# Side-chain swaps in an antibody against a DUF1934 protein

A phenylalanine in a β-strand marks this site on the DUF1934 domain-containing protein of Aerococcus christensenii, a surface otherwise rich in lysine and arginine. The binder is an antibody Fv. All structures and binding effects here are computed, not measured, and may be mistaken.

Target sequence: MEVIKERVKIVGENQIRQDEEQEVIPFSSLGTIYIHEQAIFLTFEMEDASGKHDIRMKLAKDKQSAEIVRRNNMGKLKLPLVLGKDQTFTYALAGVGQLALQSRLNALEVEGDEGQGRVVCQYDLSDPYKKAIGKYQLELQYWREVV

Starting Fv: VH: EVQLVESGGGLIQPGGSLRLSCAASGLDLDLDELSWVRQAPGKGLEWVSVINQGGSTYYADSVKGRFTISRDNSKNTLYLQMNSLRAEDTAVYYCARHQNGSDSWGQGTLVTVSS VL: DIQMTQSPSSLSASVGDRVTITCQASQDIFDDLNWYQQKPGKAPKLLIYDANNLHTGVPSRFSGSGSGTDFTFTISSLQPEDIATYYCQQRLLNPETFGQGTRLEIK

Predicted structure:
């Protein structure tokens, strides 16, 4: 029943590796942390070359799974991440159609409380035939924002 | 195609035990979030239990301590062990498999708890 | 636990009418809300996932909208085969609670 909800400052980076090329996308945003006995949620906004995105991360307390939702004007990506297991999902794009993908969580580190903490999330994406699309590492830190 | 078939329902006296099975075909259950949902006669849907992809289990307060969800990946089957049954547990029990953008439901199995 | 309050509990409408059903969550569930159709003696059928996405094969007269705590399910032009009970369900946190249902009848 009880949910701890706090405003936080979030600073992090998304490291993307595709074919031997690597891109690092830093971000800094105000967001919200929700702490529940089953999961920690982080919501924030990030911006990259393609525009602004609303992000929600759901981080399971058992650290065996996570879910990342990215929302923008083109659509919503709901990315299931399960440690050591391939997950099939569908990415629906407005005006384009649906794209089937697979994800695999390689590591999930979650430390801290509502006052401050750190998250590291490493995962792979592939197509339905297991062809690699990319390797991703999302790392962030957060602190309670003093109002 | 994905199919879920529940079995193991029946008539049982209060205080008794019963194990429900949900056999899956067309997919590997260990990759999915799996749940039990029940519906008492003439009533709405009630979430009962879930086993997530990582193996963690959660229960509704009304069944916590009495029901146990589990799965046997070698048999591709989900189970619900129901102990200390009460009249209010009388319902059709559905198993469901959840995937982003897609759900699969069985047809249900009736459990009647009556003297 | 997240409580889901569905309104109305029942309604009757004529073929061709626009039908609207609402669902309110006791806390922010973002857009993690599904809508189901259930006909007597059958299992529930997913119609709308994540508040506004049509499940494969669902007719376009069905739609959903909303986010946060207030959600709406709409049938744009009611058909005879739409007689059913409709449920919302939040999928954010366990227990993944359902609304109490809306029984829809055709006049």
């Amino acid at each position: 029943m009880e949910v701890i909800k706090e405003r936080v400052k979030i600073v992090g980076e998304n490291q993307i590796r595709q074919d031997e090329e690597q891109e690092v996308i830093p971000f800094s945003s105000l967001g919200t942390i929700y702490i529940h006995e089953q999961a920690i949620f982080l919501t924030f906004e990030m911006e990259d070359a393609s525009g602004k995105h609303d992000i929600r991360m759901k981080l399971a307390k058992d650290k065996q799974s996570a879910e990342i939702v990215r929302r923008n004007n083109m659509g919503k990506l709901k990315l299931p991440l399960v440690l050591g297991k391939d997950q099939t999902f569908t990415y629906a794009l407005a005006g384009v159609g649906q794209l089937a993908l697979q994800s695999r969580l390689n590591a999930l580190e979650v430390e801290g409380d509502e006052g401050q903490g750190r998250v590291v999330c490493q995962y792979d994406l592939s197509d339905p035939y297991k062809k690699a699309i990319g390797k991703y590492q999302l790392e962030l830190q957060y602190w309670r924002e003093v109002v | 195609e994905v199919q879920l078939v529940e079995s193991g329902g029946g008539l049982i006296q209060p205080g008794g035990s019963l194990r429900l099975s949900c056999a899956a075909s067309g997919l590997d259950l260990d990759l999915d979030e799996l749940s039990w949902v029940r519906q008492a006669p003439g009533k709405g849907l009630e979430w009962v239990s879930v086993i997530n992809q990582g193996g963690s289990t959660y229960y509704a307060d009304s069944v916590k301590g009495r029901f146990t969800i589990s799965r046997d990946n070698s048999k591709n089957t989900l189970y619900l062990q129901m102990n200390s049954l009460r009249a209010e547990d009388t319902a059709v029990y559905y198993c469901a498999r959840h995937q982003n953008g897609s759900d699969s439901w069985g047809q249900g199995t009736l459990v009647t708890v009556s003297s | 636990d997240i409580q889901m309050t569905q309104s109305p509990s029942s309604l009757s409408a004529s073929v061709g009418d626009r039908v609207t059903i609402t669902c309110q969550a006791s806390q922010d569930i973002f857009d993690d809300l599904n809508w189901y159709q259930q006909k007597p003696g059958k299992a529930p059928k997913l119609l709308i996932y994540d508040a506004n996405n049509l499940h494969t094969g669902v007719p376009s007269r069905f739609s959903g909208s909303g986010s946060g705590t207030d959600f709406t399910f709409t049938i744009s032009s009611l058909q005879p085969e739409d007689i059913a009970t409709y449920y919302c369900q939040q999928r954010l946190l366990n227990p993944e609670t359902f609304g109490q249902g809306t029984r829809l009848e055709i006049k």

Antibody residues are labelled HC (heavy chain) or LC (light chain) and numbered sequentially along each chain; unlabelled residues belong to the target. Each step alters the parent, the best design so far, and is judged against it.

1. LC F30I gives a far poorer predicted binder. In the parent, this CDR-L1 phenylalanine rests against Y34, T43 and R56; with isoleucine, the complex cannot be modelled reliably. A flat ring probably covers these strand residues in a way that a shorter, branched side chain cannot.

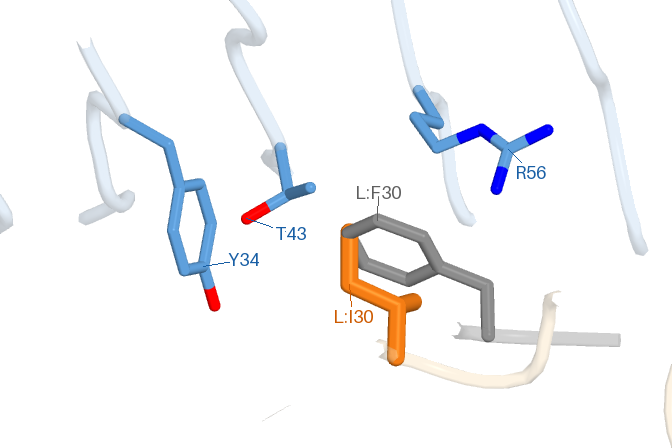
LC F30I beside Y34, T43 and R56, with the old side chain gray, the new one orange and target residues blue. Throughout, dashed lines are the polar contacts of just the one model drawn; the discussion ignores those that don't recur across predictions.

2. LC F30D is predicted to be deleterious. Aspartate stays against R56 and forms salt bridges with R56 and R71, but gives up Y34 and T43. Charge pairing seems to repay only part of what the ring supplied.

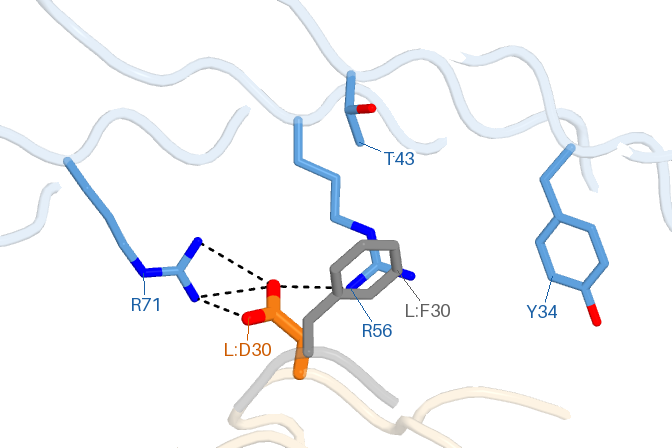
LC F30D with Y34, T43, R56 and R71.

3. HC D30E, in CDR-H1, is predicted to be neutral. The aspartate makes a backbone hydrogen bond to K85, whereas glutamate has no lasting contact with the target. That bond appears to contribute little, and the parent is kept.

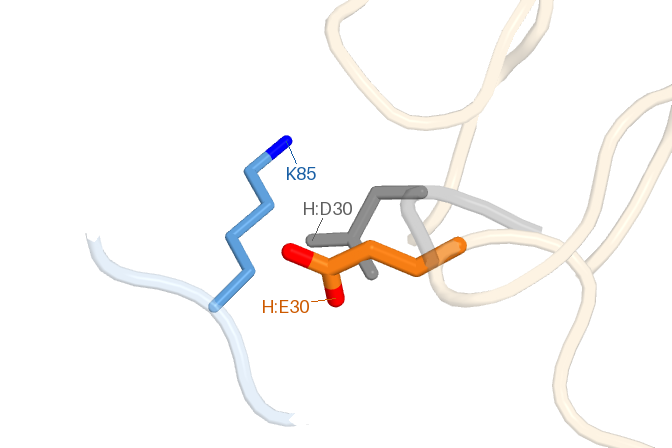
HC D30E near K85.

4. With LC L93F, the modelled interaction gets weaker. Phenylalanine lies against H36 and F41, just as the CDR-L3 leucine does. Elsewhere, HC N100 gains a hydrogen bond to the K78 backbone and HC L31 leaves K85. These contacts offer no clear cause, though the larger ring may fit less comfortably.

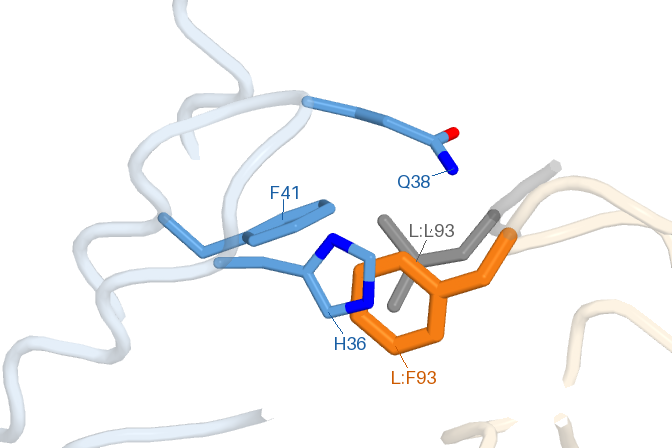
LC L93F with H36, Q38 and F41.

5. LC D31E is predicted to be advantageous. Either acid at this CDR-L1 position forms salt bridges with R71 and K76, so the partners are unchanged. The extra methylene may let the carboxylate meet these long basic side chains at a better distance or angle. This design becomes the parent.

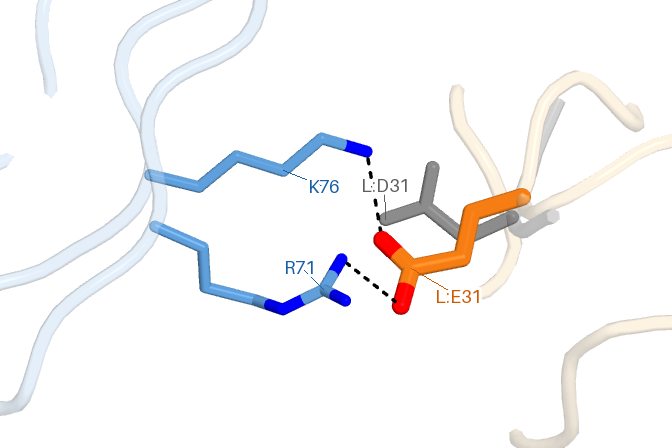
LC D31E with R71 and K76.

6. HC L31I/LC N94Q leaves predicted binding about the same. In CDR-H1, the leucine's packing against K85 gives way to a backbone hydrogen bond from isoleucine to Q87. In CDR-L3, glutamine keeps the backbone bond to Q38 but lacks the asparagine's side-chain bond. The effects could be small or could cancel; neither swap is carried forward.

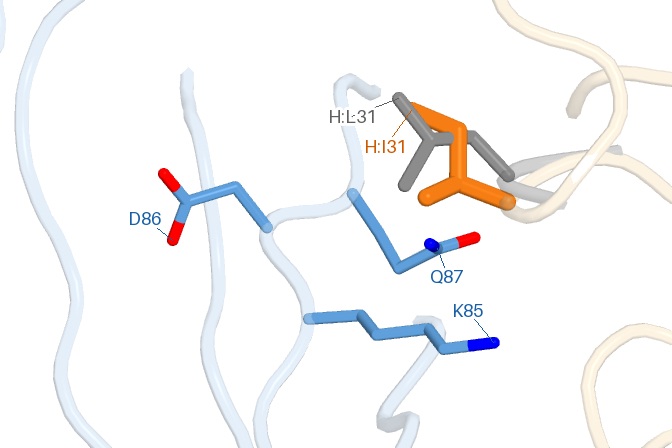
HC L31I, from the paired swap, with K85, D86 and Q87.

7. LC L92S is predicted to be severely damaging. Serine preserves this CDR-L3 position's backbone hydrogen bond to K58 but loses the leucine's packing against F41. A small polar side chain presumably leaves that hydrophobic ring poorly covered.

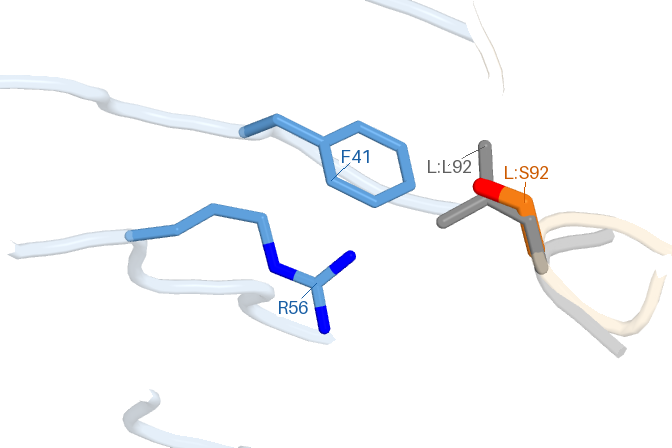
LC L92S with F41 and R56.

8. HC G55S/LC N94Y yields a better predicted binder. Neither glycine nor serine at HC 55, in CDR-H2, holds a steady contact with the target. The tyrosine retains the backbone bond to Q38 and trades the asparagine's side-chain hydrogen bond for packing against that residue. LC L93 also comes against Q38, and HC Q53 gains a hydrogen bond to Q87. Fuller packing around Q38 is a plausible cause, but neither swap is tested alone. Both pass into the new parent.

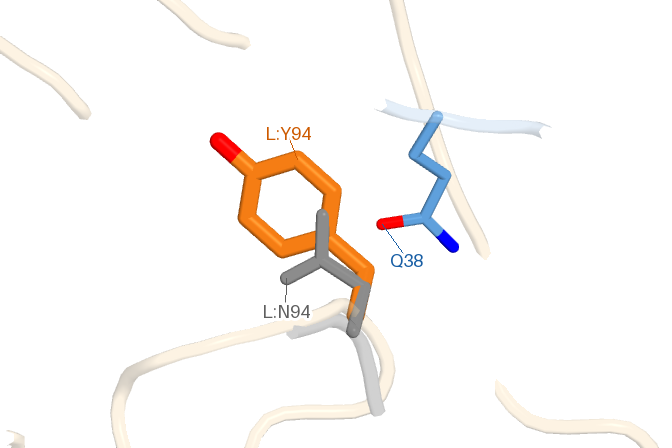
LC N94Y, from the paired swap, with Q38.

9. LC L92P makes the modelled interaction much weaker. Proline still touches F41 and keeps the backbone bond to K58. Meanwhile LC L93 loses Q38, and LC D50 gains a salt bridge with K76. The contacts hardly explain so large a loss; proline may constrain the loop or, like serine, cover F41 less fully than leucine does.

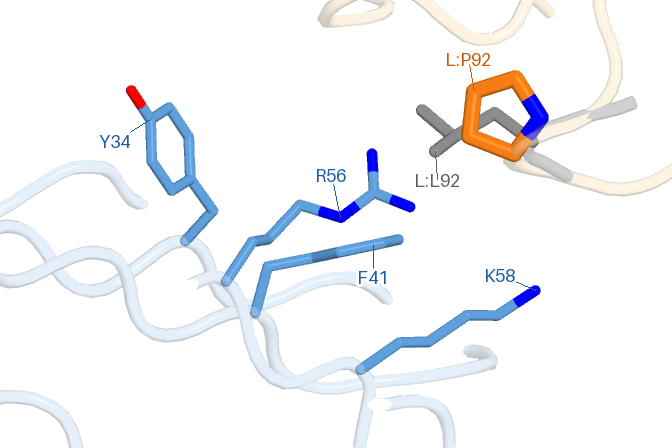
LC L92P with Y34, F41, R56 and K58.

10. LC D32L is predicted to be strongly deleterious. This CDR-L1 aspartate bridges R56 and K78, despite the nearby negative charge of E67; leucine only grazes those basic residues. LC E31 picks up R56 and LC D50 picks up K76, but packing of LC D50 on K78 and HC L31 on K85 disappears, as does the HC Q53 bond to Q87. An acid between R56 and K78 seems worth its proximity to E67.

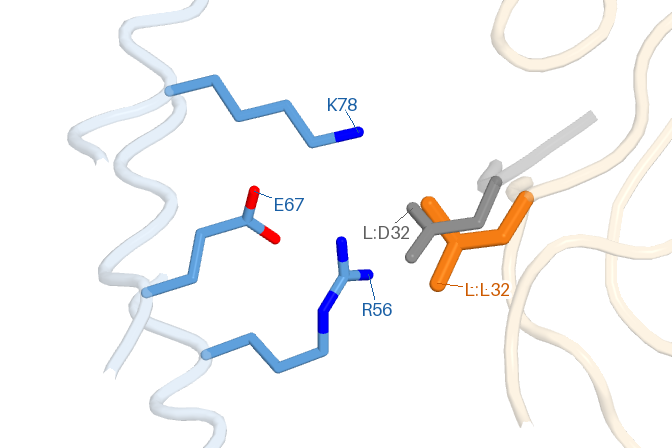
LC D32L with R56, E67 and K78.

11. HC L31F/LC L93R is a far poorer predicted binder. In the parent, HC L31 contacts K85 and Q87, while LC L93 nestles against H36, Q38 and F41. The variant has no dependable modelled placement. Arginine may suit a partly hydrophobic patch badly, or phenylalanine may crowd CDR-H1; the pair cannot distinguish these causes.

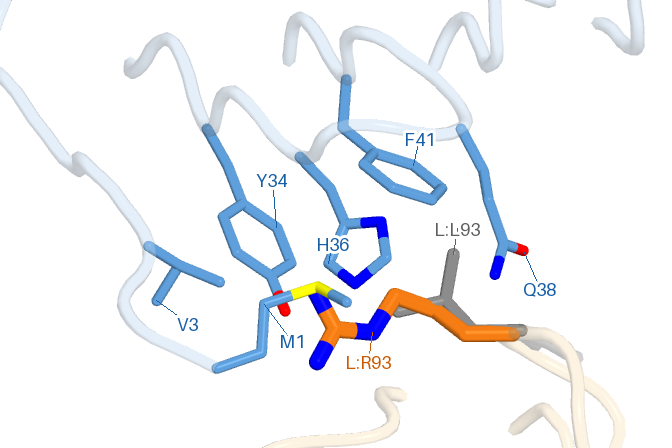
LC L93R, from the paired variant laid onto the parent's pose, with Y34, H36, Q38 and F41 among the residues drawn.

12. LC D32E is predicted to be very damaging. Glutamate keeps the salt bridges with R56 and K78, remains close to E67 and adds packing against R56. Its neighbours adjust: LC E31 gains contacts with R56 and K76, LC D50 pairs with K76, and HC Q53 loses its bond to Q87. Little here accounts for the drop. Together with step 10, it suggests that this position needs aspartate's short length as well as its charge.

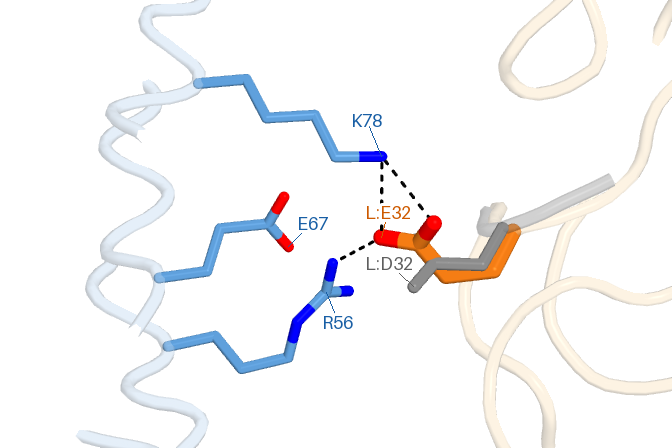
LC D32E with R56, E67 and K78.

13. HC D30N is predicted to be tolerated. In the current parent, the aspartate has a salt bridge as well as a backbone bond to K85. Asparagine keeps the backbone bond and replaces the salt bridge with a hydrogen bond. As in step 3, pairing a charge with K85 appears dispensable, and the parent stands.

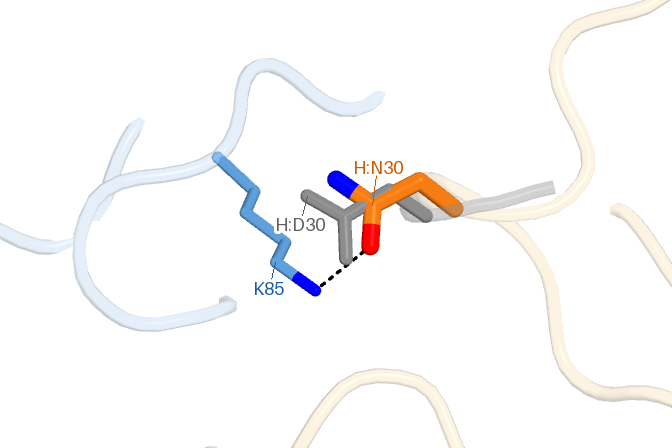
HC D30N with K85.

14. For HC Q53F/LC D50W, the modelled interaction gets weaker. The CDR-H2 glutamine packs against V82 and hydrogen-bonds with K85 and Q87; the CDR-L2 aspartate lies against K78 and pairs with its charge. Neither aromatic replacement keeps a steady contact. The antibody shifts, breaking the links of HC D30 to K85, HC L31 to Q87 and HC S56 to D62. Bulky rings may be ill suited to these largely polar surroundings, although either swap could be responsible.

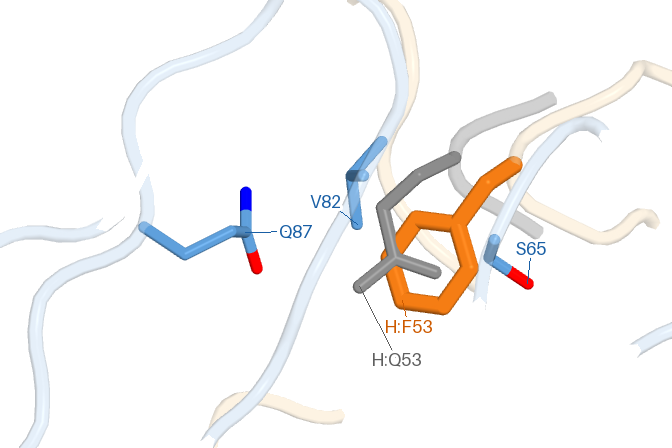
HC Q53F, from the paired swap, with S65, V82 and Q87.

15. LC F30L produces a much poorer predicted binder. The parent's ring now spans Y34, F41, T43 and R56, and with leucine no reliable complex emerges. Leucine thus fares like isoleucine, implying that aromatic shape matters here beyond hydrophobicity.

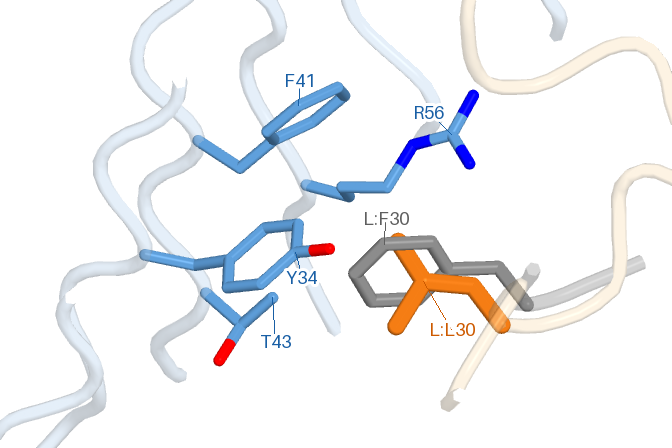
LC F30L with Y34, F41, T43 and R56.

16. HC G54A is predicted to be beneficial. The CDR-H2 glycine just brushes Q64, and alanine lightly touches V82 as well. HC Q53 exchanges its hydrogen bond to Q87 for packing, HC L31 loses K85 and Q87, and LC D28 gains a salt bridge with K5. The methyl group may steady the loop or subtly reseat the antibody, since its own contacts seem too slight to explain the gain. The swap is kept.

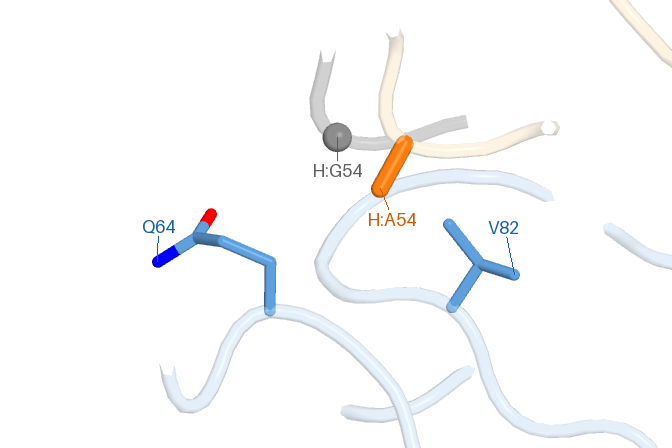
HC G54A with Q64 and V82.

The best design carries HC G54A/G55S and LC D31E/N94Y. It is a far better predicted binder than the starting Fv, and its interface is modelled with confidence.

Final Fv: VH: EVQLVESGGGLIQPGGSLRLSCAASGLDLDLDELSWVRQAPGKGLEWVSVINQASSTYYADSVKGRFTISRDNSKNTLYLQMNSLRAEDTAVYYCARHQNGSDSWGQGTLVTVSS VL: DIQMTQSPSSLSASVGDRVTITCQASQDIFEDLNWYQQKPGKAPKLLIYDANNLHTGVPSRFSGSGSGTDFTFTISSLQPEDIATYYCQQRLLYPETFGQGTRLEIK

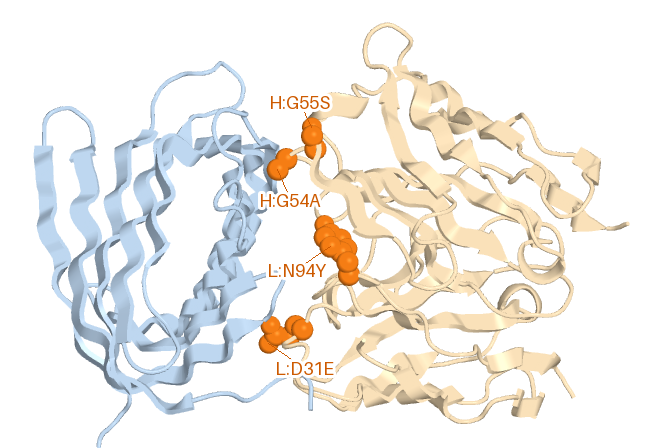
The final complex, with the target pale blue, the antibody pale orange and side chains that differ from the start shown as orange spheres.

For this target, the predictions favor an interface carried largely by CDR-L1 and CDR-L3. The patch around F41 calls for phenylalanine at LC 30 and leucines at LC 92 and LC 93. The basic residues call for acids of particular lengths: glutamate at LC 31 for R71 and K76, and aspartate at LC 32 for R56 and K78. Alanine is favored at HC 54, and tyrosine at LC 94 against Q38, the latter only as tested with serine at HC 55. HC 30 is permissive.

The models argue against removing the ring at LC 30, putting serine or proline at LC 92, enlarging LC 93, and lengthening or neutralizing the acid at LC 32. They also disfavor replacing HC Q53 and LC D50 together with bulky aromatics.